# Side-chain substitutions in a minibinder for ribulose-phosphate 3-epimerase

A phenylalanine on a target loop was the most distinctive residue of this site, with several binder helices gathered around its ring. The target was ribulose-phosphate 3-epimerase from the Parcubacteria group, and the binder was a 64-residue helical miniprotein. All structures and outcomes here were computed rather than measured, so every effect on binding is a prediction.

Target sequence: MEFYPVINCNEFACVKHRVEACKTFLPRDGMIHLDIADARFTFGRTWGTPALWRRLHIPFPVEVHLMVENPEEVVGDWLDAGAKRVIMHIEALTRTHTGMPKDFHLALETILAECKAKKAELMLAISPGTPVEEMKPFIKMAKLFQVLAVEPGPSGQKINPSSVEKIRALRKLIPKNAKIEVDGGITLETARAVKLAGADIVVSGSYLFKSPRPDIVYKKFLEL

Starting binder: RRLTEREFQEFLEVLRPYLSPQVLEAFEDTSRGMSVEEIRDLLRNYDNYHGKGLFEQFEEFLRR

The predicted pose of the binder on its target:
């Protein structure tokens, strides 16, 4: 099973600490999952702009989870910063902050072209409160999908119990070769459960970095 | 207008059943020092994406 360390930090000191910890166990081609929150799509704001993140020269590939309003307006900046994957929420692509529908088709065509130009991938995420059926218009536009198993934003939340059935339902909707990432509430136990449901990738921050031996926890996730 | 600290803490208790402890803490951190109108906008926008009903809870709280 694929496993990525999560950086979900409100301050640079947290970012620096987690990056340095990753250097002790993560291989050079190991992916880091970066959470970005804008205090608009969620409560809370994470540290850093695309320019600030670019200046860090992170020595690992990074996937950027955009928990932001209008992700189509900022995705280019994250790709320019070197993101190898961008993750955006269908709720933010299809609705304005006032709840009005958005015409997302042209925006997605532009995003896909930008990803191709930068040799980066698009992943589409769905929040706990959004029925999996809302993913249907998107299943031919991406090969990577995320089930967010906690409310968007902060780290350390417990997995939503309904996530397993949502993962199974999503697996039936998407192509067989498409991958499912699960984000939120991941422990070794919950990772086993979501793997059985059809997940290919899990990501964890709090559980991993609170361990006295994150190197051992990392290897255990890879062995699932 | 702004909530007094007592009113703000009371409203956090109103929200507690609707949010995980971590999301409630994020709300507290984000909204501290905001005007009533800024909090209205924050909660309405959150509800429009996530459907939690927090805006109506705030409006009911203000009427108390």
């Amino acid at each position: 099973m694929e496993f990525y360390p999560v950086i979900n930090c409100n301050e640079f000191a947290c970012v620096k600490h987690r990056v340095e910890a990753c250097k002790t166990f993560l291989p050079r081609d190991g992916m880091i999952h970066l959470d970005i929150a804008d205090a608009r799509f969620t409560f809370g704001r994470t540290w850093g702009t695309p320019a600030l993140w670019r200046r860090l020269h992170i020595p690992f590939p990074v996937e950027v989870h955009l928990m932001v309003e209008n992700p189509e307006e900022v995705v280019g900046d994250w790709l320019d910063a070197g993101a190898k994957r961008v993750i955006m929420h269908i709720e933010a692509l299809t609705r304005t902050h006032t709840g009005m529908p958005k015409d997302f088709h042209l925006a997605l065509e532009t995003i896909l072209a930008e990803c191709k130009a930068k040799k980066a991938e698009l992943m589409l995420a769905i929040s706990p409160g959004t029925p999996v059926e809302e993913m249907k218009p998107f299943i031919k536009m991406a090969k990577l999908f995320q089930v967010l198993a906690v409310e968007p934003g902060p780290s350390g939340q417990k997995i939503n119990p309904s996530s397993v059935e949502k993962i199974r339902a999503l697996r039936k909707l998407i192509p067989k070769n498409a991958k499912i990432e699960v984000d939120g509430g991941i422990t070794l136990e919950t990772a086993r459960a979501v793997k059985l449901a059809g997940a290919d990738i899990v990501v964890s921050g709090s559980y991993l970095f609170k361990s006295p031996r994150p190197d051992i926890v990392y290897k255990k996730f890879l062995e699932l | 207008r702004r909530l007094t600290e007592r009113e703000f803490q009371e409203f956090l208790e109103v929200l507690r059943p609707y949010l995980s402890p971590q999301v409630l803490e994020a709300f507290e951190d984000t909204s501290r020092g905001m005007s009533v109108e800024e909090i209205r906008d924050l909660l309405r926008n959150y509800d429009n994406y996530h459907g939690k009903g927090l805006f109506e809870q705030f409006e009911e709280f203000l009427r108390r």

That phenylalanine was target Phe43. Each variant was built on the baseline, meaning the best design so far, and compared with it. Substitutions always refer to the binder.

## Leu43→Tyr

Leu43→Tyr, in helix 3, scored far below the baseline. Both the leucine and the tyrosine lay against target Phe43, and binder Tyr46 even gained a hydrogen bond to target Glu151. The contacts did not explain the drop, though a larger, more polar side chain may have fitted poorly among the residues surrounding the target's ring.

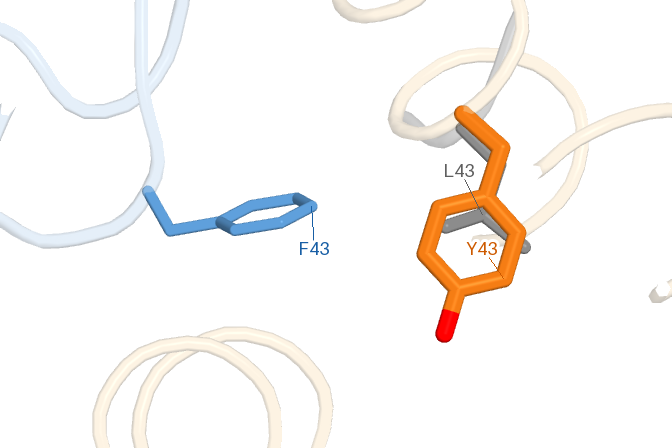
Leu43→Tyr beside target Phe43, with the old side chain in gray, the new one in orange and the target in blue. Only one of the repeated predictions is pictured each time, with dashes for its possible hydrogen bonds; the description keeps to bonds found in a majority of the models.

## Gln22→Glu

With Gln22→Glu in helix 2, the score was about level with the baseline, so glutamine stayed. Either side chain rested on target Pro154, Gly156 and Gln157, but glutamate lacked the hydrogen bond to the Gly156 backbone. That bond apparently contributed little.

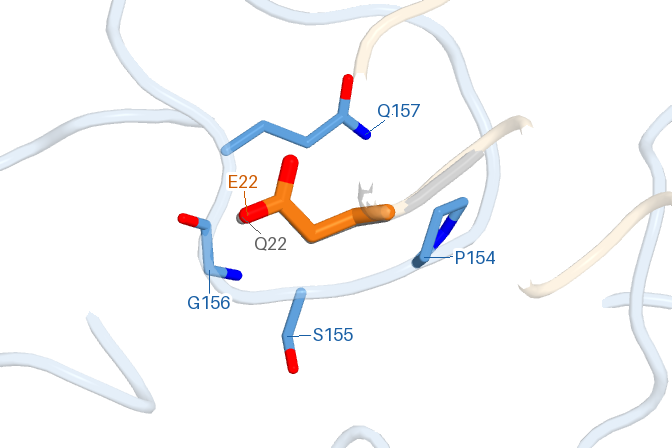
Gln22→Glu with target Pro154, Ser155, Gly156 and Gln157.

## Phe27→His, Asn45→Asp and Tyr49→Pro

Together, Phe27→His, Asn45→Asp and Tyr49→Pro fell far below the baseline. The variant could not be placed reliably on the target, leaving no new contacts to interpret.

Previously, binder Phe27 had touched target Phe43, and binder Asn45 had touched target His97. Binder Tyr49, in helix 3, had nestled among target Phe41, Glu69, Glu91, Ala92, Arg95, Thr96 and His97, hydrogen bonding to the His97 backbone. Proline lacks that reach and tends to disrupt helices, making it a plausible culprit, but its effect was not isolated.

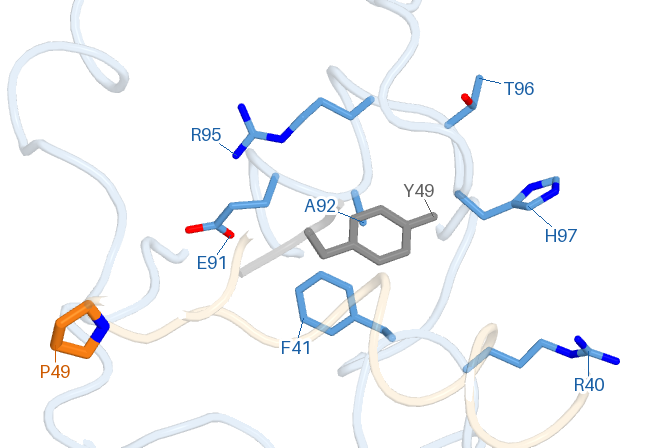
Tyr49→Pro, laid onto the earlier design's pose, near target Phe41, Glu91, Arg95 and His97.

## Tyr46→Met

Tyr46→Met, in helix 3, scored much like the baseline and was not kept. Tyrosine had contacted target Thr42 and Phe43, while methionine also reached Arg40 and Phe41. Elsewhere, binder Ser20, Asn45 and Tyr49 lost packing with target Gln157, His97 and Glu91, respectively. The gains and losses may have cancelled, and an aromatic ring seemed dispensable here.

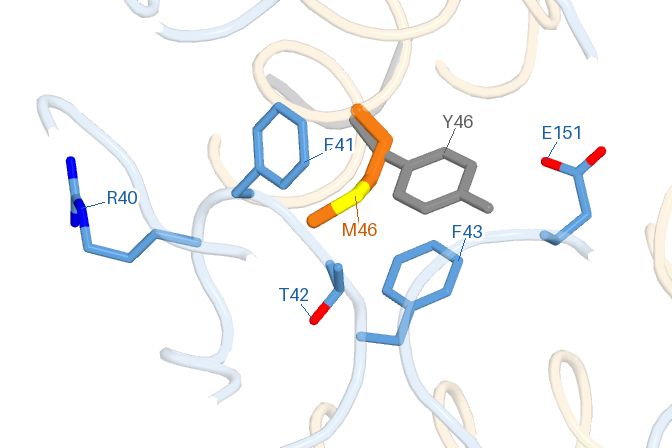
Tyr46→Met with target Arg40, Phe41, Thr42, Phe43 and Glu151.

## Gln22→Ala, Tyr49→Ile and Lys52→Arg

The variant carrying Gln22→Ala, Tyr49→Ile and Lys52→Arg landed far below the baseline. Alanine still touched target Pro154 and Gln157 but lost Gly156. Arginine preserved the salt bridge from the binder's loop to target Glu151, and binder Tyr46 gained a hydrogen bond to that glutamate.

The biggest contact change was at binder position 49, where isoleucine packed only against target Phe41 and used its own backbone to hydrogen bond to Arg95. Losing the tyrosine's broad contact probably hurt, although the other substitutions could have contributed.

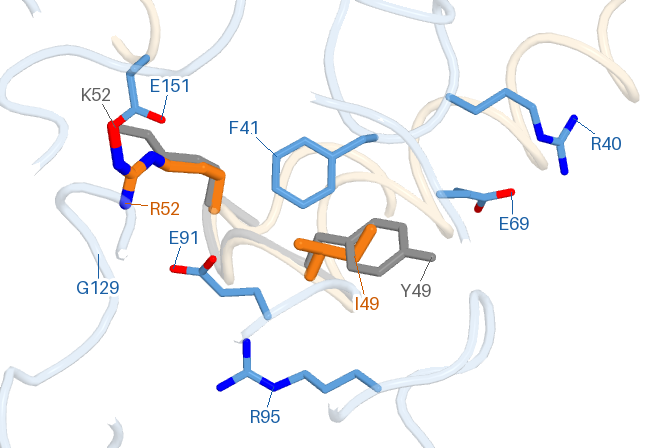
Tyr49→Ile and Lys52→Arg with target Phe41, Glu69, Arg95 and Glu151.

## Ala26→Glu

Ala26→Glu, in helix 2, scored above the baseline and was carried forward. Alanine had touched only target Phe43. Glutamate extended to target Gly44 and Pro154 and hydrogen bonded to the Gly44 backbone, while binder Tyr46 lost contact with target Thr42.

Glycine has no side chain to shield its backbone, which can leave it accessible to a carboxylate. The gain plausibly came from combining that polar contact with enough length to touch both target loops.

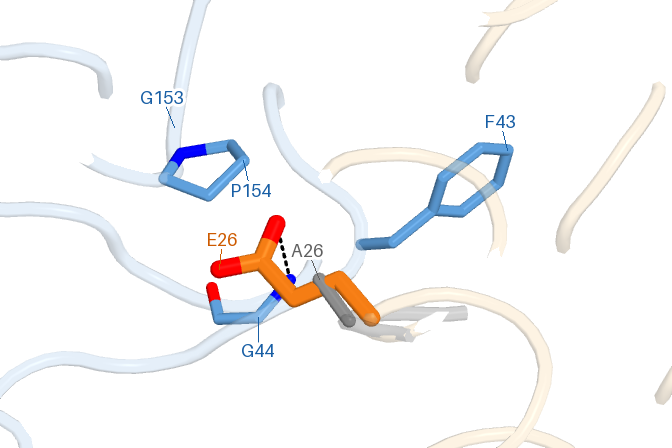
Ala26→Glu with target Phe43, Gly44, Gly153 and Pro154.

## Gln22→Glu on the Glu26 baseline

Repeated on the new baseline, Gln22→Glu left the score essentially unchanged and was not adopted. As before, packing against target Pro154, Gly156 and Gln157 survived while the hydrogen bond to the Gly156 backbone disappeared. The position seemed indifferent to the choice between amide and acid.

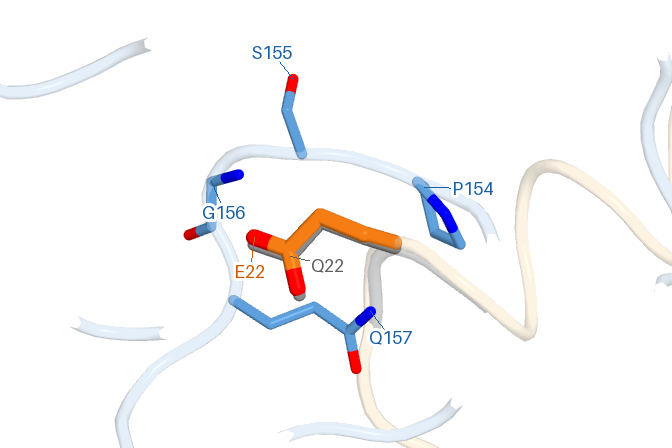
Gln22→Glu beside target Pro154, Ser155, Gly156 and Gln157.

## Leu19→Glu, Glu26→Met and Leu54→Asp

Combining Leu19→Glu, Glu26→Met and Leu54→Asp put the score far below the baseline. Binder Leu19, in a loop, had grazed target Phe43, and binder Leu54, in helix 4, had rested against it. Neither acidic replacement held a steady target contact. Methionine touched Phe43 but gave up target Gly44 and Pro154.

The binder also shifted: its Ser20 lost target Gln157, its Gln22 lost Pro154, and its His50 found a hydrogen bond to target Ser127. Replacing nonpolar residues near the ring with charges and removing the Gly44 bond were both plausible causes.

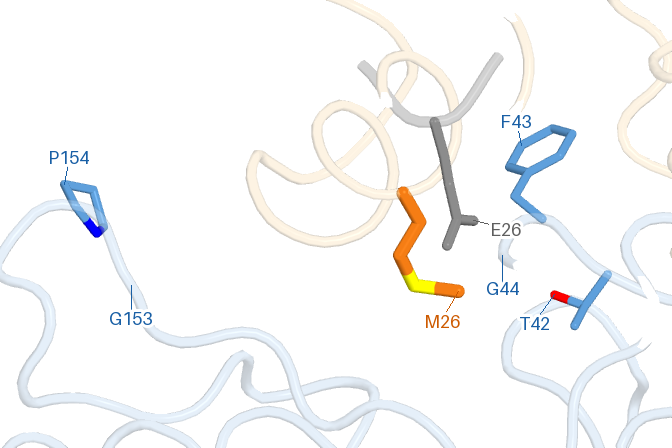
Glu26→Met with target Thr42, Phe43, Gly44 and Pro154.

## Tyr49→Leu

On its own, Tyr49→Leu scored below the baseline. By this stage the tyrosine hydrogen bonded to target Glu69 as well as the His97 backbone. Leucine lost both bonds and packed only against target Phe41 and His97, while binder His50 lost contact with target Pro152.

This isolated a preference for tyrosine over leucine. Hydrophobicity alone seemed insufficient in a partly polar pocket, where a long, flat side chain with a hydroxyl could both pack and hydrogen bond.

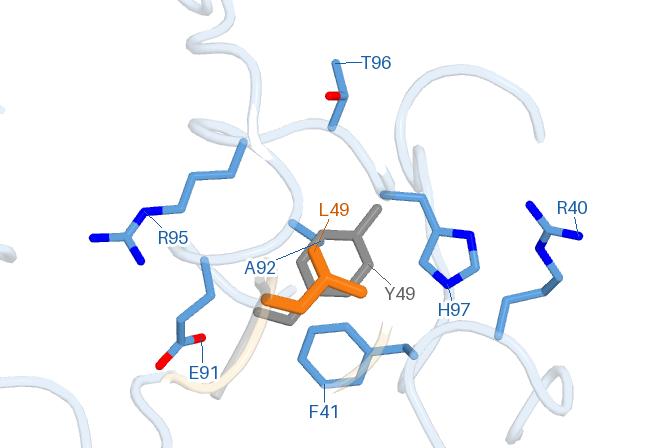
Tyr49→Leu among target Phe41, Glu91, Ala92, Arg95, Thr96 and His97.

## Ser20→Val, Glu26→Ile and Asn48→Thr

Ser20→Val, Glu26→Ile and Asn48→Thr jointly scored far below the baseline. Valine still touched target Gln157 but could not reproduce serine's hydrogen bond. Isoleucine lay against target Phe43 and Pro154 without the Gly44 bond. In helix 3, asparagine had bonded to the backbones of target His97 and Thr98 and touched Gly99, whereas threonine retained only His97.

Nearby packing also thinned, including binder Tyr49 against target Arg95. Each substitution removed a hydrogen bond, so the cost may have been spread across the interface.

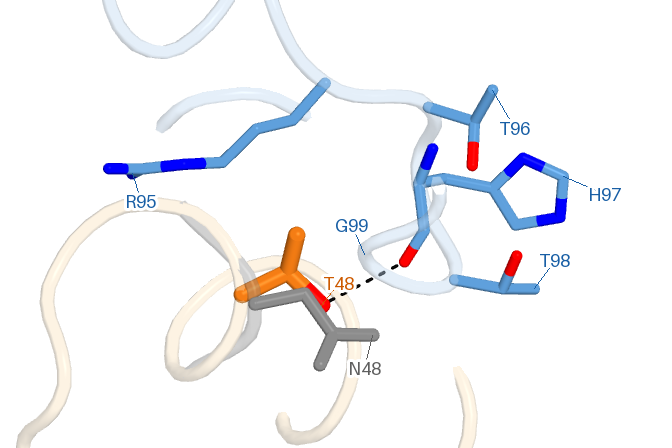
Asn48→Thr beside target Arg95, Thr96, His97, Thr98 and Gly99.

## Arg44→Gln

Arg44→Gln, in helix 3, scored on a par with the baseline, and arginine was retained. Neither residue made a lasting target contact, which probably explained why removing the charge mattered so little.

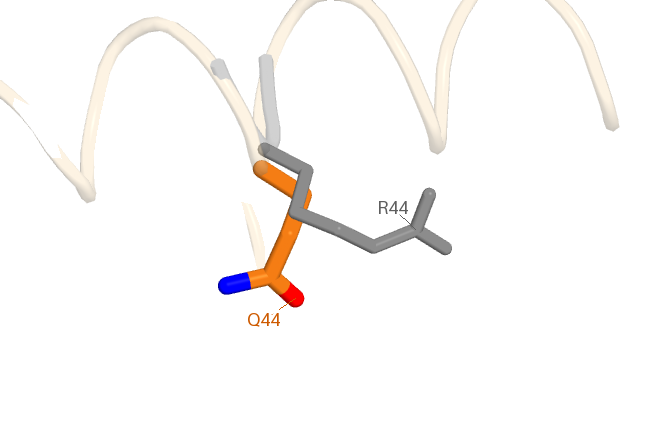
Arg44→Gln, with no target residue close enough to be drawn.

## Val23→Met, Tyr46→Phe and His50→Ala

A score far below the baseline followed Val23→Met, Tyr46→Phe and His50→Ala. Valine, in helix 2, had fitted against target Phe43, Glu151 and Pro154, while methionine only brushed Thr42, Phe43 and Pro128. Phenylalanine kept the tyrosine's contact with target Phe43. Histidine, in helix 3, had packed against target Phe41 and Pro152 and bonded to the Phe41 backbone, whereas alanine merely grazed Gly129.

The binder moved, bringing its Leu19 against target Phe43 and separating its Ser20 from Gln157. Extra bulk at position 23 or the missing histidine could have been responsible, but this variant could not distinguish them.

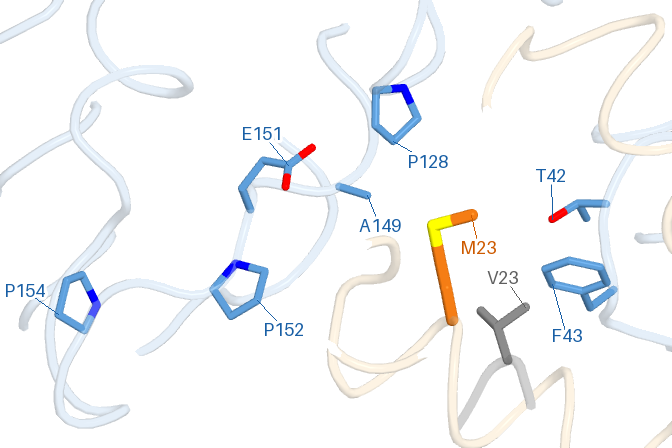
Val23→Met with target Thr42, Phe43, Pro128, Glu151 and Pro154.

## His50→Arg

His50→Arg alone came in far below the baseline. Arginine kept the hydrogen bond to the target Phe41 backbone and the packing against Phe41 and Pro152, and it added a salt bridge to Glu151. Meanwhile, binder Val23 lost target Glu151 and binder Asn45 lost His97.

Those changes did not readily explain so large a fall. Histidine's compact ring may simply have fitted better, and binder Lys52 already supplied a positive partner for Glu151.

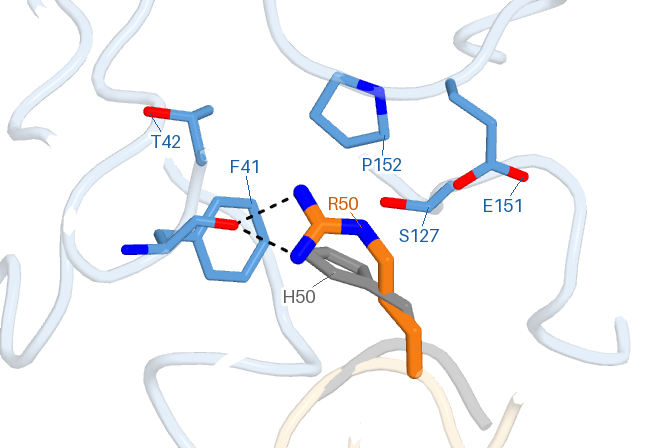
His50→Arg with target Phe41, Thr42, Ser127, Glu151 and Pro152.

## Glu26→Ala, Leu42→Gln and Tyr49→Arg

With Glu26→Ala, Leu42→Gln and Tyr49→Arg, the design scored far below the baseline. Alanine undid the earlier favorable substitution, touching only target Phe43. Glutamine, in helix 3, merely skimmed target Ala39 and Phe43, where leucine had packed against the ring.

Arginine formed a salt bridge with target Glu69 and bonded to the backbones of Glu91, Arg95 and Thr96. However, it packed only against Phe41 and sat near the like charge of Arg95. Binder Thr30 also lost a hydrogen bond to the target Phe43 backbone. The new polar contacts apparently could not offset the combined losses.

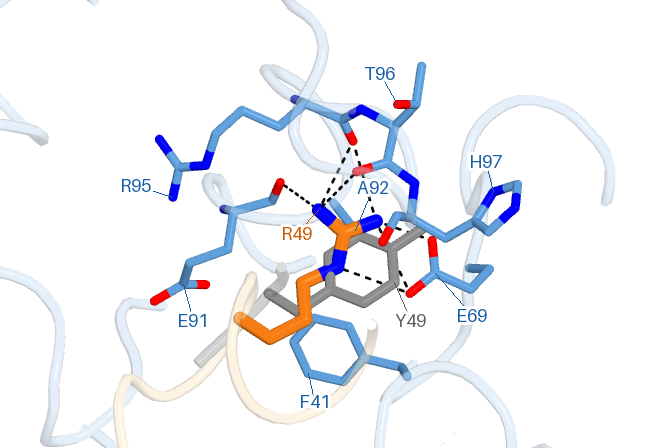
Tyr49→Arg among target Phe41, Glu69, Glu91, Arg95, Thr96 and His97.

## Gln22→Glu, Val23→Thr and Asn45→Arg

Gln22→Glu, Val23→Thr and Asn45→Arg together scored above the baseline, and all were kept. Glutamate again preserved the packing while losing the bond to target Gly156. Threonine, similar in size to valine, stayed against target Phe43 and Glu151, lost Pro154, and added hydrogen bonds to Glu151 and Gln157. Binder Ser20 also gained a bond to Glu151.

Arginine retained asparagine's contact with target His97 and reached Arg40, packing against it and bonding to its backbone despite their like charges. Since Gln22→Glu had been neutral alone, the gain probably involved position 23, position 45 or both, though neither was tested separately.

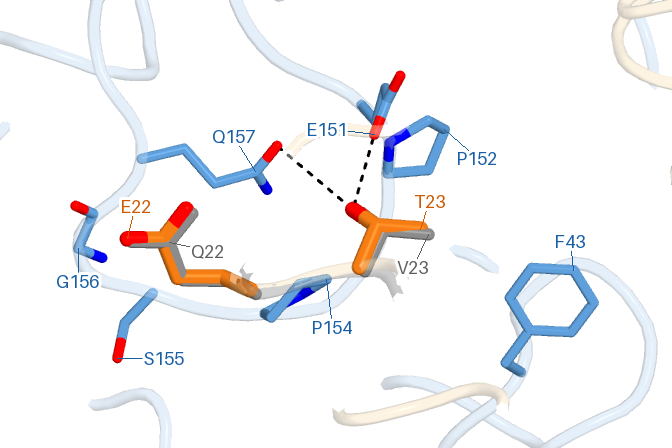
Val23→Thr and Gln22→Glu with target Phe43, Glu151, Pro154, Gly156 and Gln157.

## The resulting design

The best design carried Gln22→Glu, Val23→Thr, Ala26→Glu and Asn45→Arg. It scored far above the starting binder, and its interface was predicted with confidence.

Final binder: RRLTEREFQEFLEVLRPYLSPETLEEFEDTSRGMSVEEIRDLLRRYDNYHGKGLFEQFEEFLRR

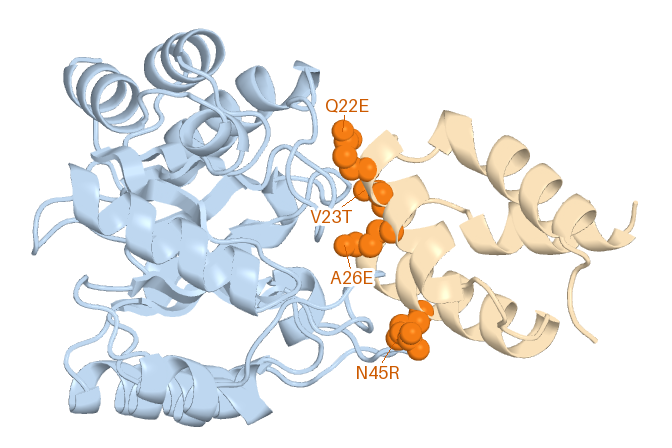
The whole final complex, with the target in pale blue, the binder in pale orange and side chains that differ from the start as orange spheres.

## What the predictions favored at this site

The predictions favored a largely nonpolar cradle for target Phe43, formed by binder Phe27, Leu42, Leu43, Tyr46 and Leu54. Methionine was tolerated at position 46, but tyrosine at position 43 was strongly disfavored. Polar replacements in the cradle appeared only in combinations, all of which scored poorly.

Beside target Phe41, the preferred residues were binder Tyr49, reaching toward target Glu69 and His97, and binder His50, next to target Pro152. Leucine at position 49 and arginine at position 50 were substitutions to avoid, the latter despite its extra salt bridge.

Around these anchors, the favored design matched polar side chains to the target's backbone: binder Glu26 to Gly44, Thr30 to Phe43, Arg45 to Arg40, and Asn48 to His97 and Thr98. The small hydroxyl-bearing Ser20 and Thr23 engaged target Glu151 and Gln157, with binder Lys52 supplying the salt bridge. Of these, only Glu26 was tested on its own. Binder position 22 accepted glutamine or glutamate, and position 44 accepted arginine or glutamine. Overall, the predictions favored keeping the packing around both target phenylalanines intact while adding hydrogen bonds at its edges.